A single histidine, presented by a helix, stands out in a binding site otherwise built from strands and loops. It belongs to the Rho-binding antiterminator of Photobacterium damselae, where it shares the surface with a hydrophobic patch and several acidic side chains. The binder is a nanobody.

Target sequence: MKEYQPIACQRYDYIEIACMHHYQLTVELLDGTVIQGQAIDTKIENKQEFLLLDVSSKKEDSIIQVRLDHIHQLTVTTPNPQFTHVTIVEKNE

Starting nanobody: QVQLVETGGGLVQPGGSLRLSCTASGFAFQYYEMNWVRQAPGKGLEWLSSIGSSGGSTTYADSVKGRFTISRDNAKNTLYLQMNSLQPDDTAVYFCARDKYPGDPGNFAYWGQGTQVTVSS

Predicted structure:
Amino acid sequence: MKEYQPIACQRYDYIEIACMHHYQLTVELLDGTVIQGQAIDTKIENKQEFLLLDVSSKKEDSIIQVRLDHIHQLTVTTPNPQFTHVTIVEKNE
Amino acid sequence: QVQLVETGGGLVQPGGSLRLSCTASGFAFQYYEMNWVRQAPGKGLEWLSSIGSSGGSTTYADSVKGRFTISRDNAKNTLYLQMNSLQPDDTAVYFCARDKYPGDPGNFAYWGQGTQVTVSS
């Protein structure tokens, strides 16, 4: 239904930095969903790219996969980060 | 393991009401959009309603708008469908469904076994 749109290379660098340092993030999606979790890695599935987040839940499945083009904003809560807040995909409107 | 279990179906007279529940386990329910779909005898699946992860964003198919209300309780990992003014053509098996990923509406990957609703005079 919703076509995957690769994010800009400059924005991808922020995702890569967060995964490299395992930053604790607050991730806001385009639909307004807010997820708090630790960046683990990226993954390609069906030619789409995802951020893997560990959400530290008592539930069995603590890893959530978020498609990169659905991410509106990242806020870093890990001390002394290389960046604190970035917009990945702008909201249209 | 993702599990979705629908309950609350049954036999009801035209004009009656039912409340369906869907209990979720095996995933962080609070981060996913949830959906109700139904399948009438001899027909394909019909999307009815969706609710955003926080419960504040709801959408409905025209066929049920005004009669059905979707809601959720994230503390209880439960999705609800309040069905009012039921008509015989609402007879179907009702399923709750989870999107495959957060923020990816319309990409259903997990389904319950469904609960039968029968509206008959």

The structures here are models, so every effect on binding is a prediction rather than a measurement. Numbering runs sequentially along each chain, without an antibody scheme.

At the start, the binder's CDR1 lays Y31 across target V34, I35, V55 and I64, while S53 in CDR2 hydrogen-bonds to target T33. In CDR3, K100 and Y101 engage target E45, P102 rests on target I35 and I64, and G103 and D104 meet that histidine, H70.

The first round, Y31→H + Y101→F, is predicted to weaken binding greatly. Binder position 31 trades its ring on the hydrophobic patch for a smaller, more polar one, and position 101 loses the hydroxyl that can hydrogen-bond to target E45. The variant cannot be placed reliably on the target, and either mutation could be responsible.

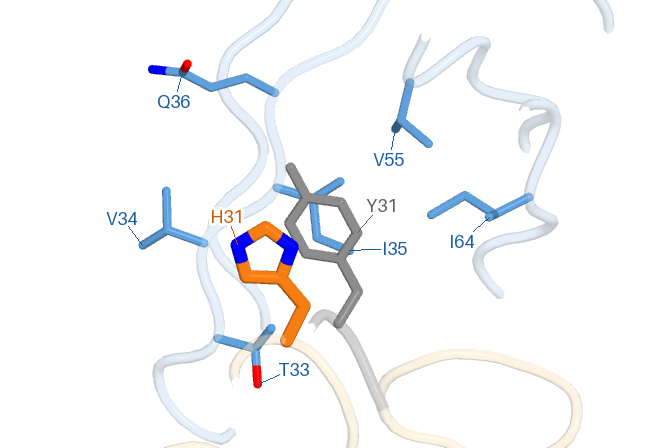
Y31→H near target V34, I35, V55 and I64, with the old side chain gray, the new one orange and target residues blue. Here and below, any dashes link polar atoms that lie close in one sampled model; the text follows the consensus of the predictions, so the two can differ.

E33→Q + P105→I is favored by the calculation and becomes the current lead. In CDR1, glutamine removes a negative charge close to target D31, while in CDR3 isoleucine just reaches that aspartate, which proline did not. Relief of repulsion and the new contact may both help. Binder Y31 and S53 also settle against target T33, although the K100 salt bridge to target E45 and the G103 backbone hydrogen bond to target H70 disappear.

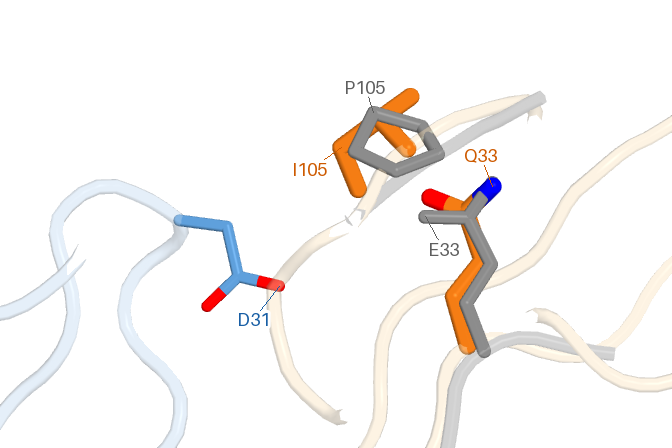
E33→Q and P105→I with target D31.

For G103→H, the predicted effect is strongly negative. This CDR3 glycine grazes target L29, D31 and H70, and with histidine there is no dependable pose. Probably the space is too tight for a ring, or the loop needs glycine's backbone freedom.

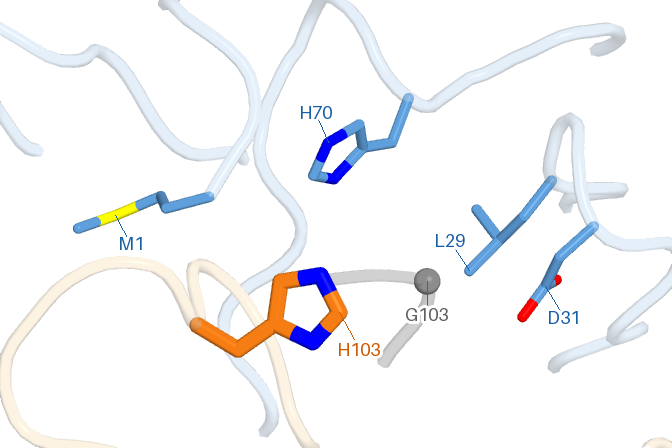
G103→H laid onto the earlier design's pose, with target M1, L29, D31 and H70.

G52→S + Y101→N leaves predicted binding about the same, so the lead stands. Binder position 52, in CDR2, makes no stable contact either way. Y101 hydrogen-bonds to target E45 and lies against F50 and Q65, whereas asparagine contacts only Q65 and hydrogen-bonds there. That bond and a restored K100 salt bridge may offset the packing lost at target F50, I64 and H70.

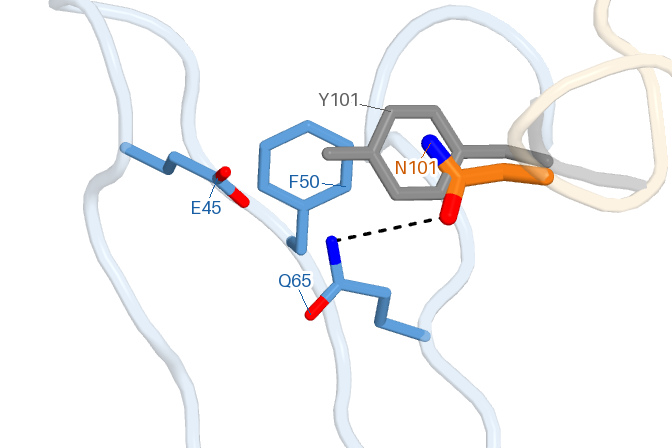
Y101→N with target E45, F50 and Q65.

Q33→A is computed to be unfavorable. Neither side chain holds on to the target, but binder D104 comes off target H70 while the P102 backbone gains a hydrogen bond to it. Alanine is as uncharged as glutamine, so charge cannot be the whole story at this position. Glutamine may help support CDR3.

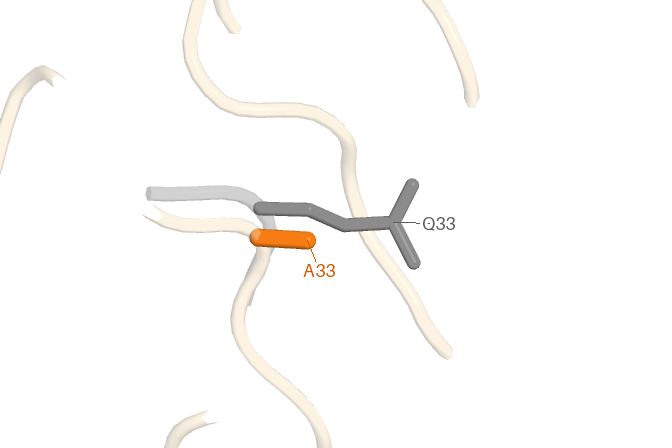
Q33→A, with no target residue close enough to draw.

The calculation is indifferent to A28→S + D99→N, and neither mutation is kept. In CDR1, alanine skims target I64 and serine skims both V55 and I64, apparently too lightly to matter. Position 99 in CDR3 stays out of contact, and binder D104 loses its packing on target H70 at no evident net cost.

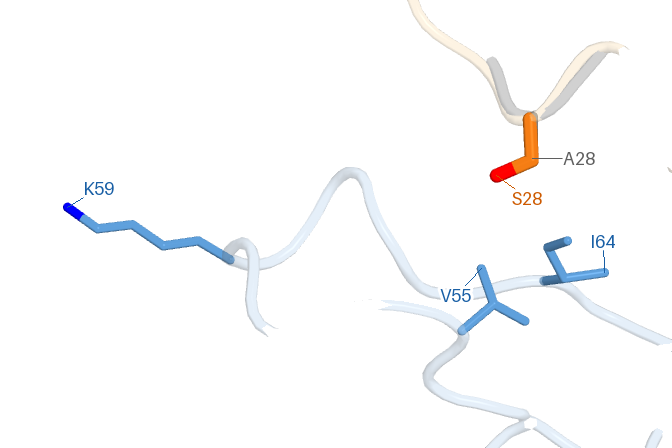
A28→S with target V55, K59 and I64.

F108→L is expected to enhance affinity and joins Q33 and I105 in the current lead. Neither residue at this CDR3 position makes a lasting target contact, so the contacts do not explain the gain. A smaller, more flexible hydrophobic side chain may let the base of the loop sit more comfortably.

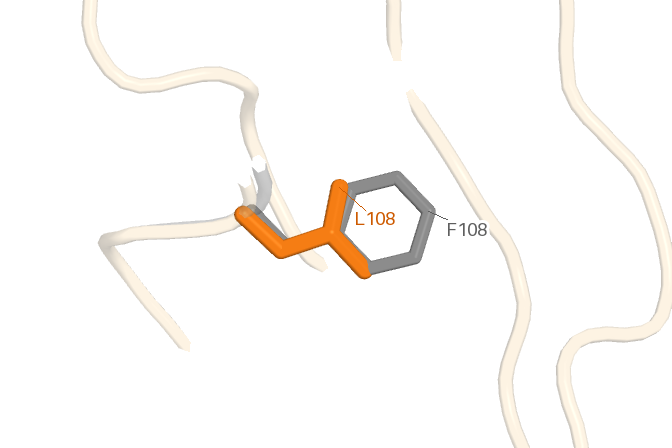
F108→L, with no target residue within drawing range.

S53→T is disfavored by the calculation. Both side chains pack against target T33 and hydrogen-bond to it, leaving no visible cause for the loss. Threonine's extra methyl group may restrict the geometry of this CDR2 turn.

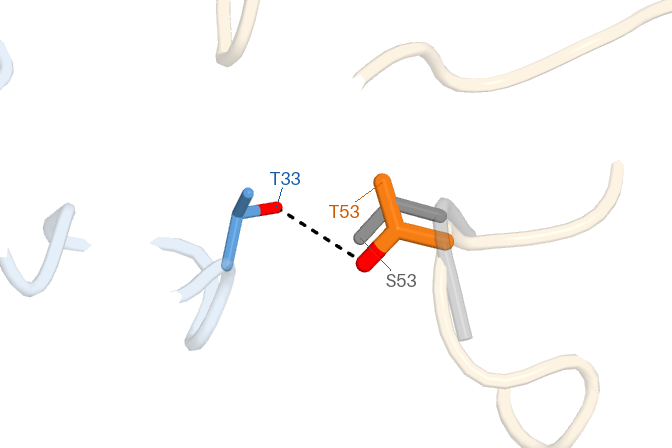
S53→T with target T33.

The reversion I105→P is predicted to weaken binding. In the current lead, isoleucine sits against target D31; proline gives up that contact, and the return of the binder's G103 hydrogen bond to target H70 does not make up for it. Because binder Q33 stays in place, this round isolates a contribution from I105.

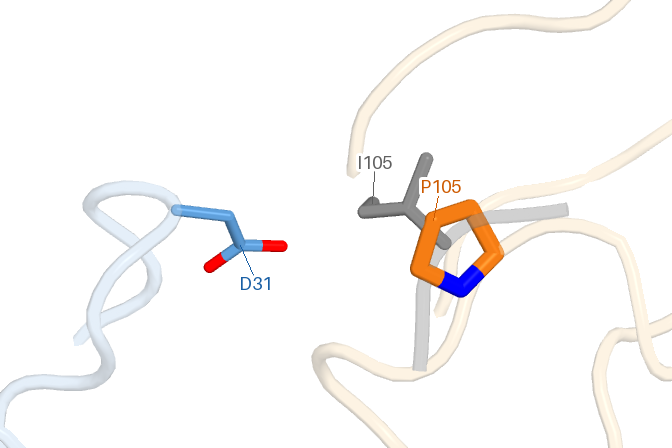
I105→P with target D31.

With Y101→Q, the predicted effect is negative. Glutamine still lies against target F50 and Q65 but loses the hydrogen bond to E45. The earlier asparagine variant found a replacement bond and held level, which suggests that this position benefits from a hydrogen bond as well as packing.

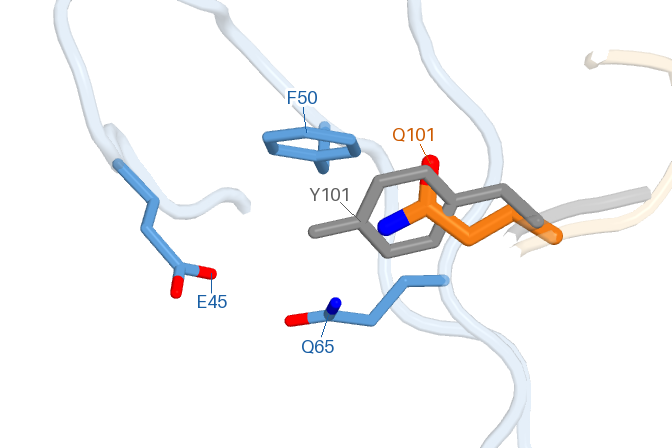
Y101→Q with target E45, F50 and Q65.

S53→A + P102→L is expected to reduce affinity sharply. Alanine lacks the hydroxyl that serine offers target T33, and leucine replaces the compact ring seated on target I35 and I64 while freeing the CDR3 backbone. No trustworthy complex emerges, and the two effects cannot be separated.

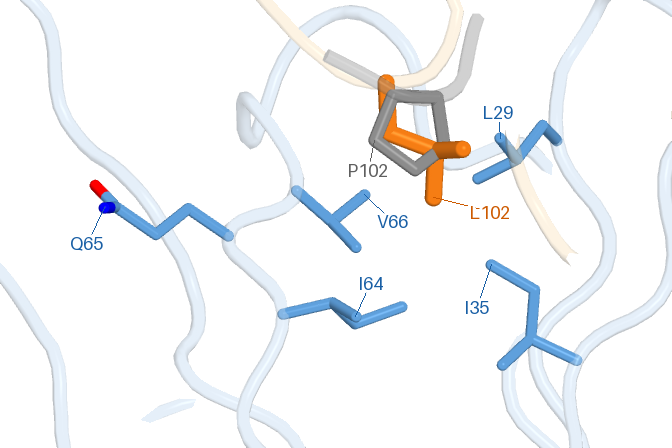
P102→L with target L29, I35, I64, Q65 and V66.

K100→T + Y101→V is computed to be highly unfavorable. In the lead, K100 only brushes target N46, whereas Y101 engages target E45, F50 and Q65. Valine has neither tyrosine's reach nor its hydroxyl, and two adjacent β-branched residues could reshape CDR3, though the modeled pose is too uncertain to tell.

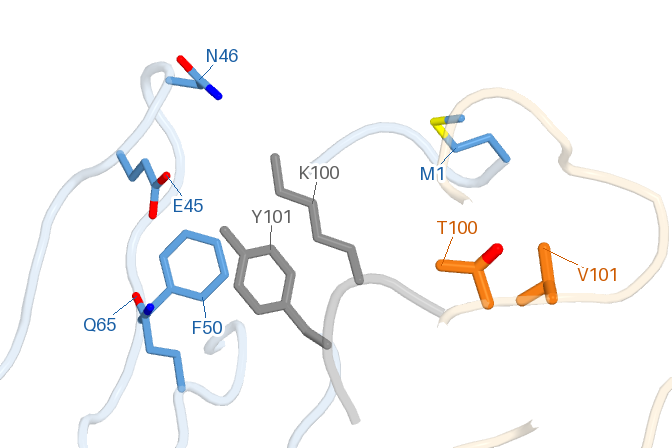
K100→T and Y101→V laid onto the earlier design's pose, near target E45, N46, F50 and Q65.

Y31→L is predicted to weaken binding. Tyrosine spans target T33, V34, I35, V55 and I64, while leucine keeps only I35, although binder G103 regains its hydrogen bond to target H70. Hydrophobicity alone seems insufficient, since a broad, flat ring covers these strands in a way a branched chain does not.

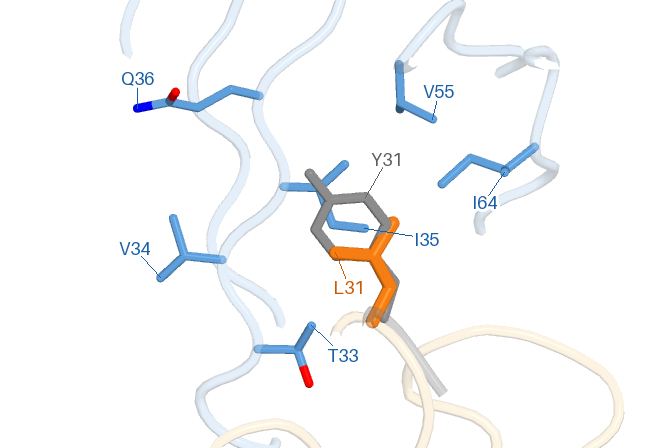
Y31→L with target T33, V34, I35, V55 and I64.

The calculation disfavors I105→P + L108→M. Proline again lets go of target D31, now just grazing target M1, and the G103 bond to target H70 reappears. Methionine, like leucine, stays clear of the target. The proline was unfavorable alone, so methionine's own effect remains unknown.

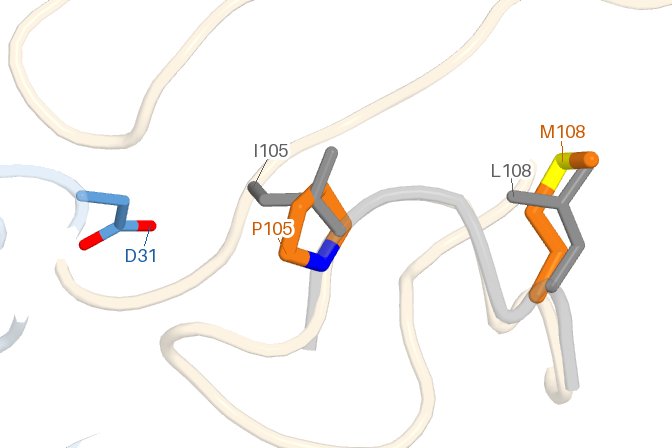
I105→P and L108→M with target D31.

For Y31→R + Y32→T, a large drop in affinity is expected. Arginine brings a flexible, charged chain to the hydrophobic patch, and threonine removes the neighboring CDR1 ring, which lightly touches target I64. Losing both aromatics may disturb the loop as well as its contacts, and the binder finds no convincing placement.

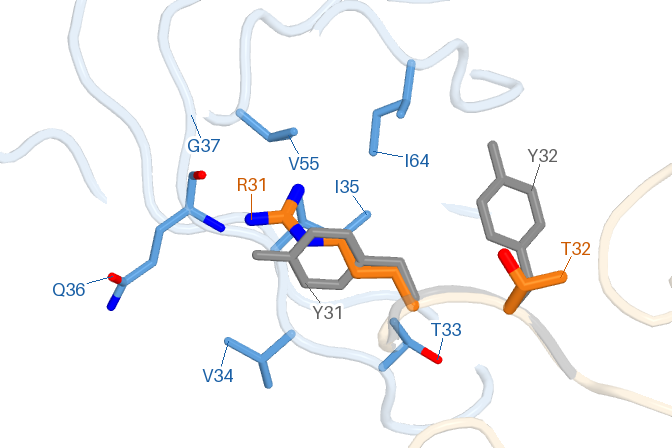
Y31→R and Y32→T laid onto the earlier design's pose, near target V34, I35, V55 and I64.

Y31→T + D104→F is strongly disfavored by the calculation. Threonine is probably too short to cover the target's strands, while phenylalanine puts a bulky ring where a small acidic side chain met target H70. With no reliable pose, the loss cannot be assigned to either mutation.

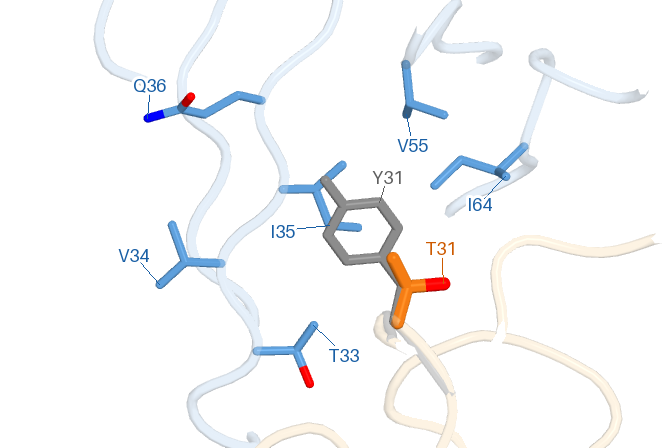
Y31→T laid onto the earlier design's pose, near target T33, V34, I35, V55 and I64.

Y31→P + S53→T has a strongly negative predicted effect. Proline removes the aromatic cover from the hydrophobic patch and constrains the CDR1 backbone, and the docking becomes uncertain. S53→T cost less on its own, so the proline probably adds substantial harm.

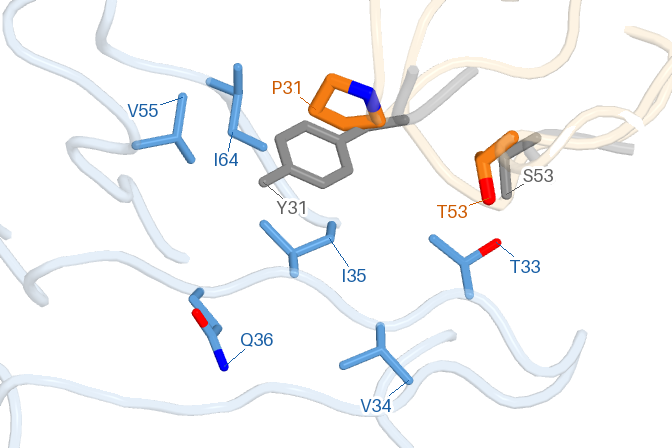
Y31→P and S53→T with target T33, V34, I35, V55 and I64.

G26→H is computed to be about neutral and is not carried forward. The CDR1 glycine makes only a glancing contact with target D61, and histidine makes no persistent one. This position seems to lie at the rim, with room for a larger side chain.

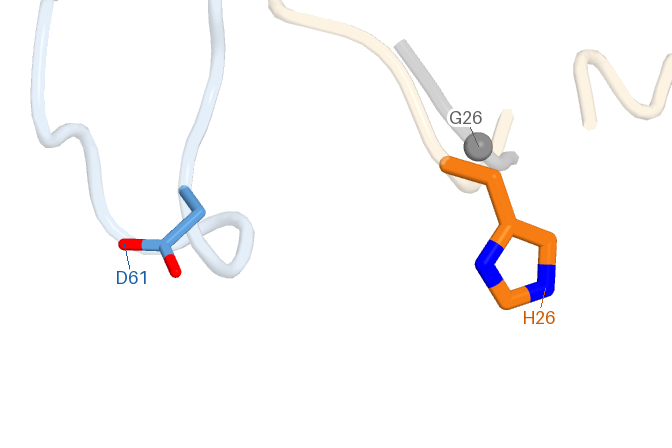
G26→H with target D61.

D99→N + A109→D is expected to reduce affinity. Neither CDR3 position contacts the target directly, yet binder I105 comes away from target D31 as K100 recovers its salt bridge to target E45. D99→N was tolerated in another pairing, which casts suspicion on the new aspartate shifting the loop, but no variant tests it alone.

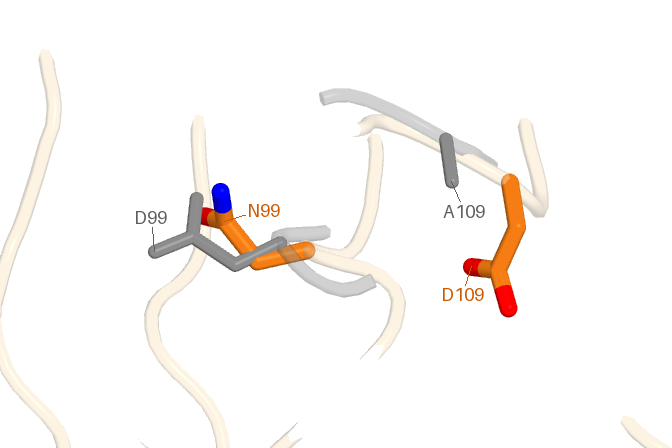
D99→N and A109→D, with no target residue near enough to show.

The best design overall carries E33→Q + P105→I + F108→L. It is predicted to bind far better than the starting nanobody, with moderate confidence in the modeled interface.

Final nanobody: QVQLVETGGGLVQPGGSLRLSCTASGFAFQYYQMNWVRQAPGKGLEWLSSIGSSGGSTTYADSVKGRFTISRDNAKNTLYLQMNSLQPDDTAVYFCARDKYPGDIGNLAYWGQGTQVTVSS

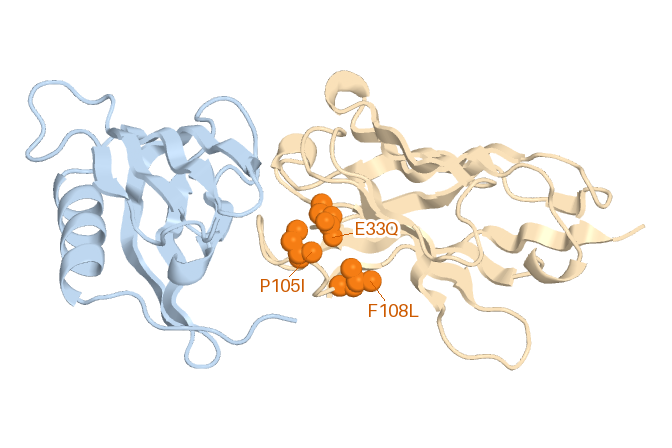
The whole final complex, with the target pale blue, the binder pale orange and the side chains that differ from the start as orange spheres.

Against this target, the predictions favor a binder with a broad aromatic side chain, tyrosine, at position 31 to cover the patch around target I35, V55 and I64. At binder position 101 they favor packing combined with a hydrogen bond, as tyrosine provides at target F50, Q65 and E45. The rest of the modeled interface comes from a small hydroxyl residue, S53, at target T33, a compact P102 on target I35 and I64, D104 against target H70, and an aliphatic I105 reaching target D31. Of these, P102 and D104 were only changed alongside other residues, so their requirements are less certain. Behind the contacts, the binder does best with neutral glutamine at 33, glycine at 103 and leucine at 108.

The predictions argue against nonaromatic replacements at binder position 31, bulk at 103, threonine at 53, proline at 105 and, more tentatively, an acid near target D31. They also give little reason to chase the salt bridge to target E45 or a backbone hydrogen bond to target H70, since no variant that gains either improves on the lead.